Recognition of a bacterial DUF7716 domain-containing protein by an antibody Fv

The target is a bacterial DUF7716 domain-containing protein: MKHNQSIKINDLIDFLKAQKKELTYCVYGKGSSDQATLKTDCVIDEYSEITDDDEEIFPKYITQNNLEFWFTDELLEDVTFNALKQKMSATNEEILKAIKHYNEYDSFMKL

The starting Fv is: VH: QITLKESGPTLVKPTQTLTLTCTFSGFSLSTSVIYASWIRQPPGKALEWLASIFPNDDKLYNPSLKSRLTVTKDTSKNQVVLTMTNMDPVDTATYYCARYYSPEDFYWGQGTLVTVSS VL: DIQMTQSPSSLSTSVGDRVTITCRASQDIGIYLAWYQQKPGKAPKLLIYDGDKLQSGVASRFSGSGSGTDFTFTISSLQPEDVATYFCQQQYSSKLTFGQGTKLEIK

Structure prediction before any mutation:
Amino acid sequence: MKHNQSIKINDLIDFLKAQKKELTYCVYGKGSSDQATLKTDCVIDEYSEITDDDEEIFPKYITQNNLEFWFTDELLEDVTFNALKQKMSATNEEILKAIKHYNEYDSFMKL
Amino acid sequence: QITLKESGPTLVKPTQTLTLTCTFSGFSLSTSVIYASWIRQPPGKALEWLASIFPNDDKLYNPSLKSRLTVTKDTSKNQVVLTMTNMDPVDTATYYCARYYSPEDFYWGQGTLVTVSS
Amino acid sequence: DIQMTQSPSSLSTSVGDRVTITCRASQDIGIYLAWYQQKPGKAPKLLIYDGDKLQSGVASRFSGSGSGTDFTFTISSLQPEDVATYFCQQQYSSKLTFGQGTKLEIK
Repeated sequence: MKHNQSIKINDLIDFLKAQKKELTYCVYGKGSSDQATLKTDCVIDEYSEITDDDEEIFPKYITQNNLEFWFTDELLEDVTFNALKQKMSATNEEILKAIKHYNEYDSFMKL
Repeated sequence: QITLKESGPTLVKPTQTLTLTCTFSGFSLSTSVIYASWIRQPPGKALEWLASIFPNDDKLYNPSLKSRLTVTKDTSKNQVVLTMTNMDPVDTATYYCARYYSPEDFYWGQGTLVTVSS
Repeated sequence: DIQMTQSPSSLSTSVGDRVTITCRASQDIGIYLAWYQQKPGKAPKLLIYDGDKLQSGVASRFSGSGSGTDFTFTISSLQPEDVATYFCQQQYSSKLTFGQGTKLEIK
């Protein structure tokens, strides 16, 4: 996995479950994350930078392609492993649902 | 090839604290372990799950033993450590560490017998 | 917690016989059940995962079936090297639980 990489959400979740993280990242996509499915494309890139004037500067690839911030790597990891802590057999569909739930409610979904 | 090796004392006196270390080898020196568990088996008896530790450092404990158990990890050493307090002769068992990756990919160490007696 | 009830607790039968062992979960666990073989002094060996899938390198005389709460493990024709204890493990909940085991003997 590397920055500026486009992948399916399903492959992102498989990567999260494999725990082979080598870099920090955020996930970006077209439109709202609440419309995402396992087949939806997303983009892995750097965190935004905050200037001294409190302005947020996103990676060039993100702005050039009109992509929206969806998730941080930390949110994705915390939710994924909370889901697996509850149900070791949790499917990628269940994990995506848990990610969306956490993003909306700031709480872990019960599986 | 992935291997797991349990290490620690084989004889412990009642009331003492047991510390066991599981060392993983034969895989990438990446930054994380997917899911590691400790499981024990008293001689001639059923397997009993003790604790698990997750890559994000979350922990899950067998509720009947939770007050006596602590599991930690050191990813730089590829190690997971189990601590069990107030050992009693009924805790005599073979202690296994195990690594879960997928339903088909649940690796067990060879186990270490811990005897608790005076 | 999910309780796994395994039967029989022991079984003595002849080489070539069909062996059947059952495992019942206290709640619906879908297909997420594994079967293990354990010989004395050895760690458990995975034979069957996801209820009916044979692990790589495991002989085809071993099979599993079932879903939900009722699961069956079968040895189609018992061989001398199959003398061992067999047990199930649910892999639905991350609070792992195991069947009590079935000690299989010849004659």

The site comprises two partly helical stretches of the target, Leu16 to Lys20 and Phe81 to Glu94, together with Leu111. It mixes lysines with nonpolar side chains. Binder residues carry H: (heavy) or L: (light), target residues have no prefix, and numbering is sequential along each chain. All structures and outcomes come from computation, not experiment. Each candidate is built on and compared with the best design so far, called the reference.

Provided H:Leu60Arg, L:Gln91Phe and L:Ser94Val are present together, the binder's hold is predicted to loosen. In the reference, H:Leu60 and L:Ser94 lie against Lys85, and L:Gln91 against Met88. Arginine near Lys85 could be repelled, but the candidate cannot be placed reliably on the target, so the cause is uncertain. The starting Fv remains the reference.

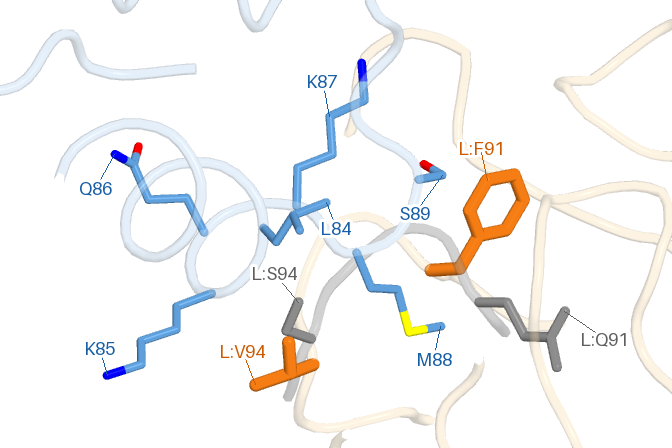
L:Ser94Val and L:Gln91Phe beside Leu84 to Ser89, with old side chains gray, new ones orange and target residues blue. Dashes in these pictures mark polar contacts in a single prediction; the description keeps to bonds found in a majority of the models.

L:Ser94Pro improves predicted binding and is carried forward. Serine hydrogen-bonds to the backbone of Leu84, Lys85 and Met88; proline gives up these bonds and rests against Lys85 and Met88. Elsewhere, H:Asp58 gains a salt bridge to Lys85 and H:Tyr100 a hydrogen bond to Ser89. The rigid, nonpolar ring may seat the light chain's third loop more favorably.

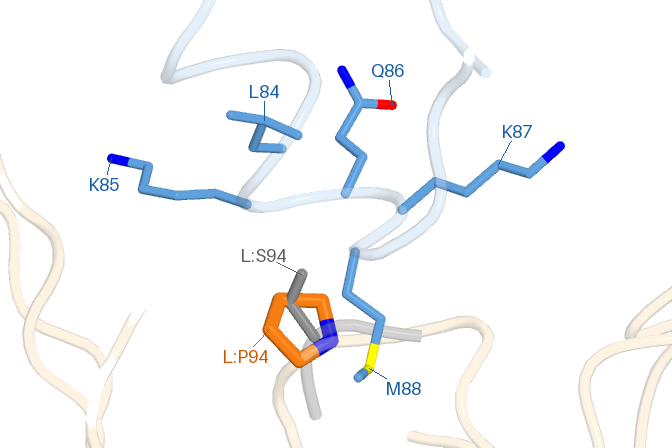
L:Ser94Pro beside target residues Leu84 to Met88.

In the candidate with H:Ser30Val, H:Thr31Gln and H:Asn56Asp, the modelled hold is far weaker. Originally H:Ser30 grazes Ala18 and Gln19, H:Thr31 meets Lys20, and H:Asn56 lies on Phe81. A charge against that aromatic ring may be costly, but no dependable complex emerges to show it.

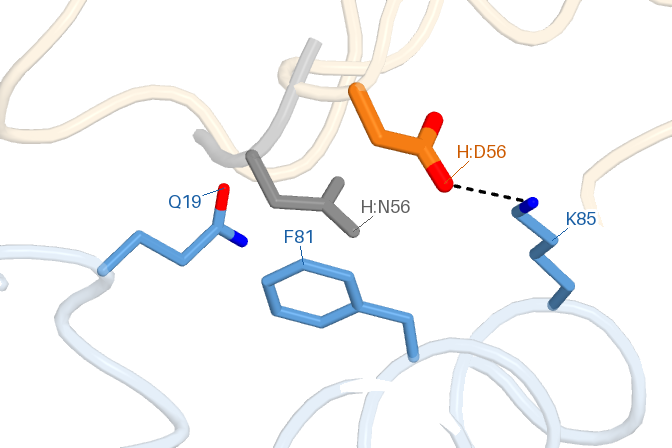
H:Asn56Asp with target residues Gln19, Phe81 and Lys85.

The binder bearing L:Tyr32Thr is predicted to underperform the reference. The tyrosine spans Lys87 and Ser89, which a short, branched threonine probably cannot do, although its own contacts are unresolved.

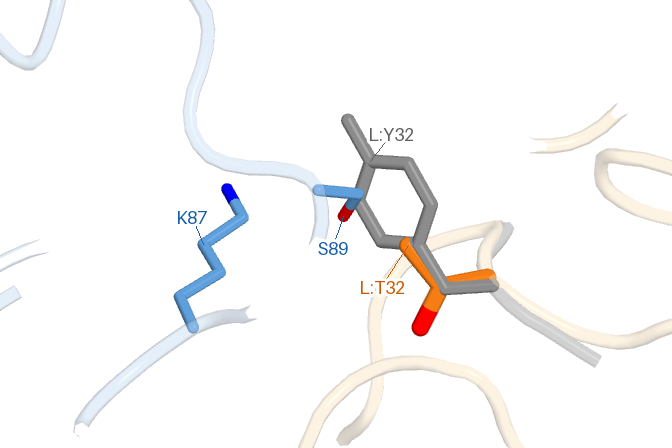
L:Tyr32Thr with target residues Lys87 and Ser89.

H:Tyr35Phe is expected to make the binder more potent, and joins the reference. Either ring touches Met88, while H:Ile34 now reaches Leu84 and H:Phe106 reaches Met88. Removing the hydroxyl plausibly lets nonpolar groups close around the methionine.

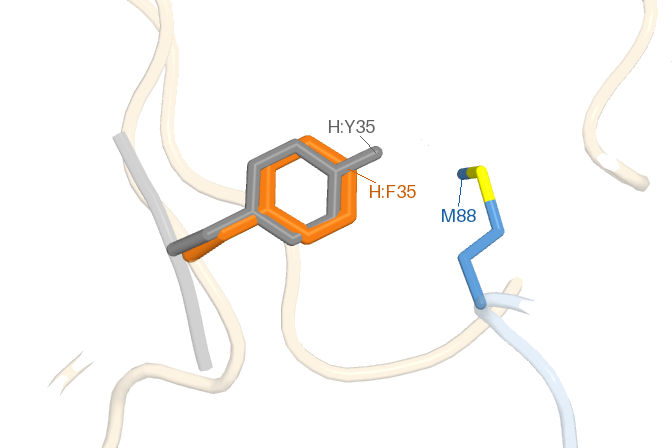
H:Tyr35Phe with target residue Met88.

With H:Asn56Asp, H:Tyr100Val and L:Tyr92Asp present, the computed hold loosens greatly. The replaced residues cover Phe81, Met88 and Lys87 respectively, and L:Tyr92 also hydrogen-bonds to the backbone of Met88 and Leu111. Lost aromatic surface is a likely cost, but without a credible binding geometry no single substitution can be blamed.

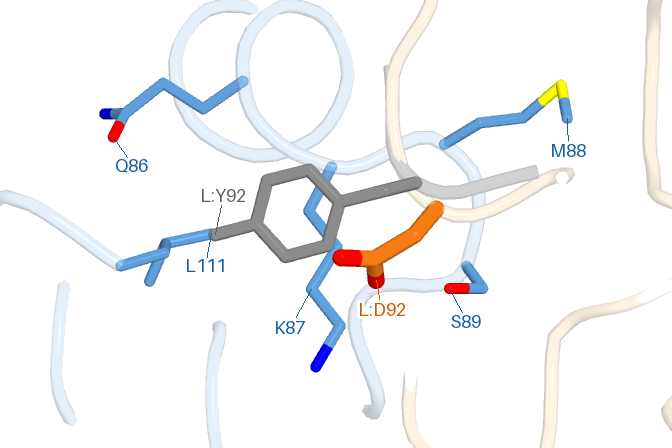
L:Tyr92Asp with target residues Gln86 to Ser89 and Leu111.

Together, H:Ile34Asp, H:Pro55Asn and H:Asn56Met sharply weaken predicted binding. Isoleucine contacts Lys17 and Leu84, whereas aspartate only brushes Gln19. H:Asn55 and H:Met56 gain backbone hydrogen bonds with Gln19, but position 55 leaves Phe81, H:Phe54 leaves Leu84, and H:Phe106 leaves Met88. The new bonds apparently do not repay the lost nonpolar packing.

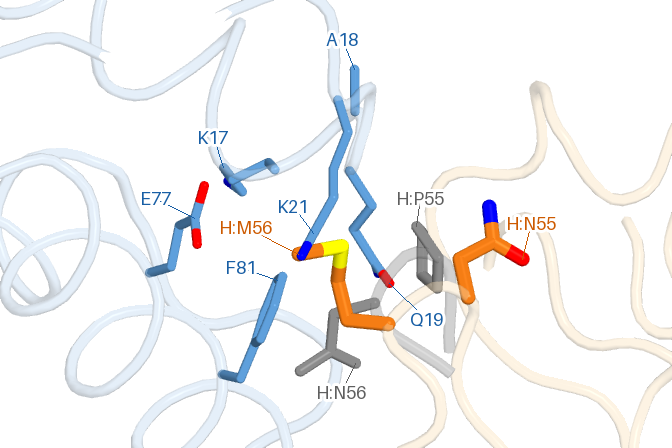
H:Asn56Met and H:Pro55Asn with target residues including Gln19, Lys21 and Phe81.

In the H:Tyr100Ser candidate, the predicted hold is much weaker. The tyrosine lies against Met88, which serine scarcely reaches. H:Ile34 also loses Leu84, and L:Tyr92 its bond to Leu111. A small side chain here seems to leave the methionine poorly enclosed.

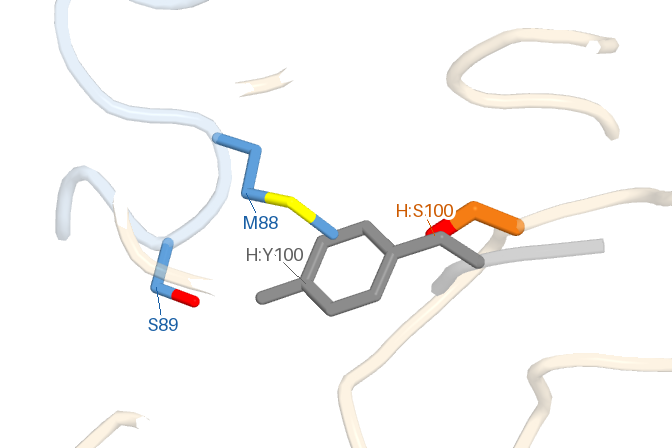
H:Tyr100Ser with target residues Met88 and Ser89.

The binder bearing H:Pro55Val, H:Glu104Ser and L:Gly30Glu is predicted to outperform the reference, and all three substitutions are kept. Valine retains proline's contacts with Gln19 and Phe81 and adds Ala18 and Lys20. L:Glu30 forms a salt bridge to Lys87 where glycine had no lasting contact, though it approaches the like-charged Glu94. Neither H:Glu104 nor its replacement steadily touches the target.

Meanwhile H:Ser30 and H:Ser32 gain main-chain hydrogen bonds to Lys20 and Ala18 respectively, and H:Tyr101 meets Ala18. These gains seem to outweigh the departure of H:Thr31 from Lys20 and of H:Ile34 and H:Phe54 from Leu84, but each substitution's share is unknown.

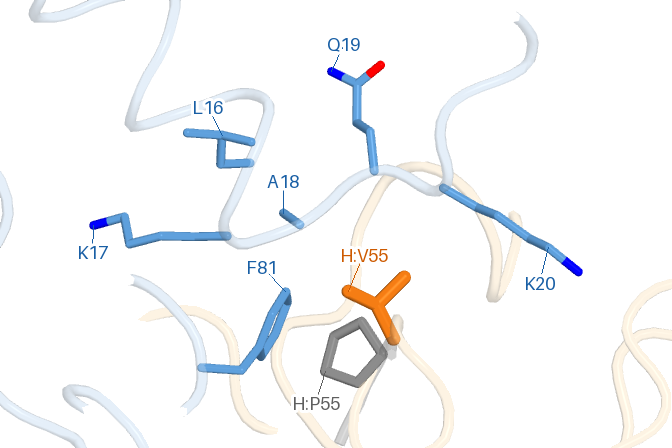
H:Pro55Val with target residues Leu16 to Lys20 and Phe81.

L:Tyr32Asp is expected to leave the binder about equally potent, and is not adopted. Aspartate gives up tyrosine's contact with Lys87 but hydrogen-bonds to Ser89. L:Gln91 loses its bond to Ser89, while H:Leu60 gains contact with Lys85. The exchanges appear to cancel.

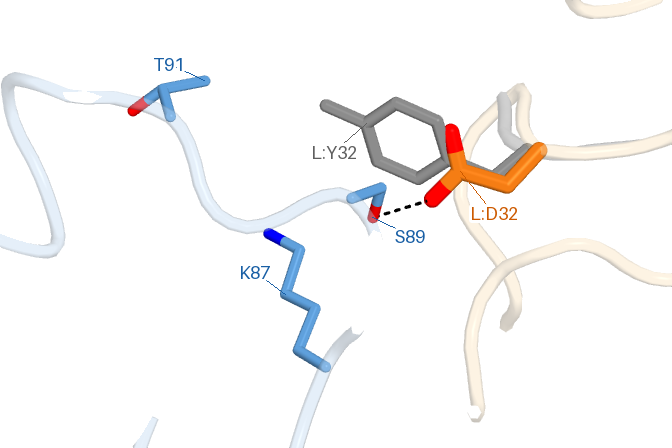
L:Tyr32Asp with target residues Lys87, Ser89 and Thr91.

When H:Asn56Val, L:Glu30Arg and L:Tyr32Asp are combined, the modelled hold loosens severely. Valine still touches Phe81, and aspartate again bonds to Ser89. Arginine pairs with Glu94 and bonds to Ser89, but replaces the salt bridge to Lys87 with a like charge. H:Ser32 loses its bond to Ala18, and H:Val55 parts from Ala18 and Lys20. Either the repulsion or these losses could be responsible.

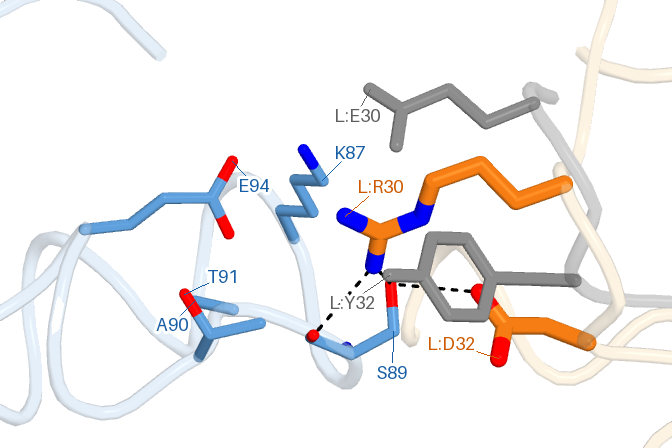
L:Glu30Arg and L:Tyr32Asp with target residues including Lys87, Ser89 and Glu94.

L:Pro94Glu greatly weakens computed binding. Glutamate keeps the contact with Lys85, without forming a salt bridge, and loses Met88. A flexible, charged side chain seems a poor substitute for the compact ring beside this methionine.

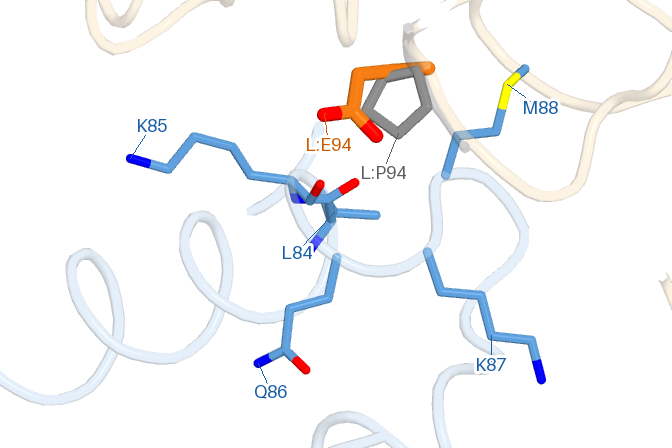
L:Pro94Glu beside target residues Leu84 to Met88.

In the candidate with H:Ile34Trp, H:Phe54Leu and L:Gln91His, the predicted hold is far weaker. Tryptophan meets Leu84 instead of Lys17, leucine keeps Lys85 but loses Phe81, and histidine keeps Met88 but lacks the backbone bond to Ser89. The main-chain bonds of H:Ser30 and H:Ser32 also disappear, perhaps because the bulky tryptophan displaces their loop.

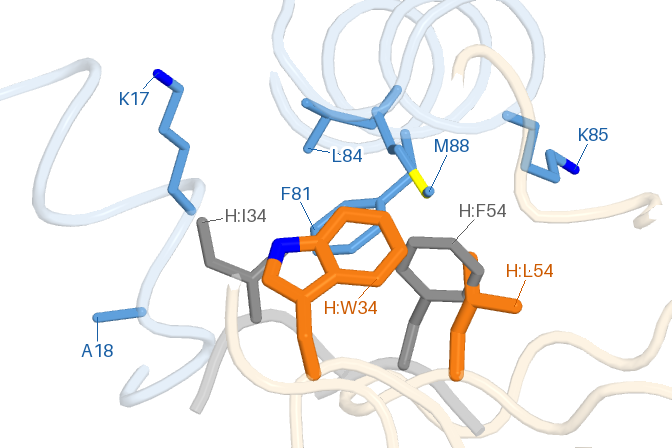
H:Ile34Trp and H:Phe54Leu with target residues including Lys17, Phe81, Leu84 and Lys85.

The binder bearing H:Tyr100His is predicted to perform much like the reference, which keeps its tyrosine. Histidine loses the hydrogen bond to the Met88 backbone but still lies against that residue. Set beside the serine result, this suggests that the ring matters more than the hydroxyl.

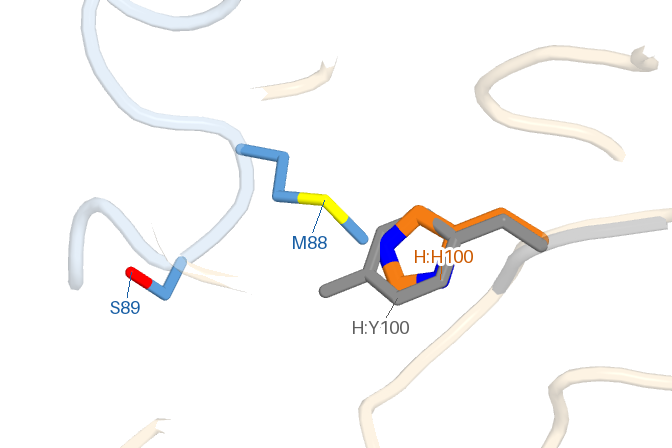
H:Tyr100His with target residues Met88 and Ser89.

H:Ile34Phe is expected to render the binder far less potent. Like tryptophan, phenylalanine trades Lys17 for Leu84, and the main-chain bonds to Ala18 and Lys20 vanish. H:Val55 also loses Lys20, and a new bond from H:Tyr100 to Ser89 does not compensate. Aromatic bulk here appears sufficient to unseat the heavy chain's first loop.

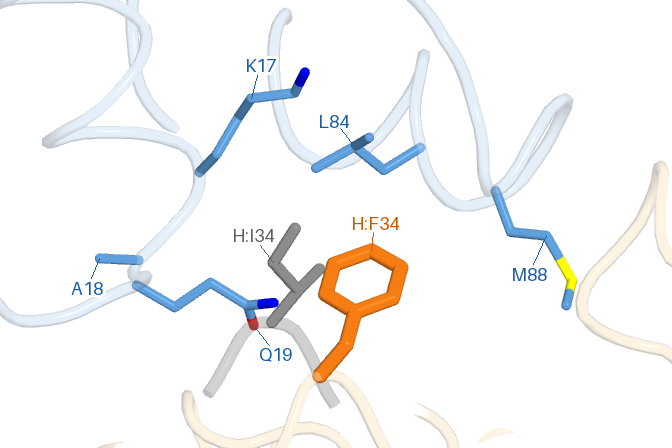
H:Ile34Phe with target residues including Lys17, Ala18 and Leu84.

The best design carries H:Tyr35Phe, H:Pro55Val, H:Glu104Ser, L:Gly30Glu and L:Ser94Pro. Its interface is modelled with confidence, and its predicted binding is far better than that of the starting Fv.

Its sequence is: VH: QITLKESGPTLVKPTQTLTLTCTFSGFSLSTSVIFASWIRQPPGKALEWLASIFVNDDKLYNPSLKSRLTVTKDTSKNQVVLTMTNMDPVDTATYYCARYYSPSDFYWGQGTLVTVSS VL: DIQMTQSPSSLSTSVGDRVTITCRASQDIEIYLAWYQQKPGKAPKLLIYDGDKLQSGVASRFSGSGSGTDFTFTISSLQPEDVATYFCQQQYSPKLTFGQGTKLEIK

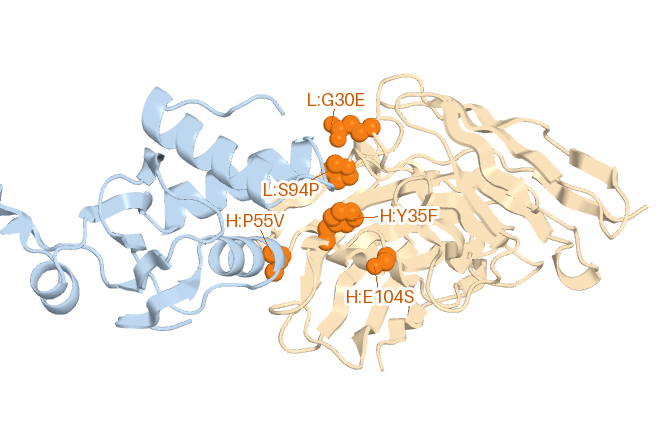
The final complex, with the target pale blue, the binder pale orange and side chains that differ from the start as orange spheres.

The predictions favor a largely nonpolar enclosure for Met88: H:Phe35, L:Pro94 and a ring such as H:Tyr100 or H:His100, alongside L:Gln91, L:Tyr92 and L:Leu96. They also favor acidic partners for the nearby lysines, H:Asp58 for Lys85 and L:Glu30 for Lys87, although neither is tested alone. L:Tyr32 tolerates aspartate, which bonds to Ser89, but not threonine.

Across the site, the preferred arrangement covers Phe81 with H:Phe54, H:Val55 and H:Asn56, and keeps the aliphatic H:Ile34 against Lys17 while H:Ser30 and H:Ser32 pair with the target backbone. The clearest things to avoid are an aromatic ring in place of H:Ile34, a small residue in place of H:Tyr100, and glutamate in place of L:Pro94. Aspartate beside Phe81 and arginine beside Lys87 also look unfavorable, though that evidence comes only from combined substitutions.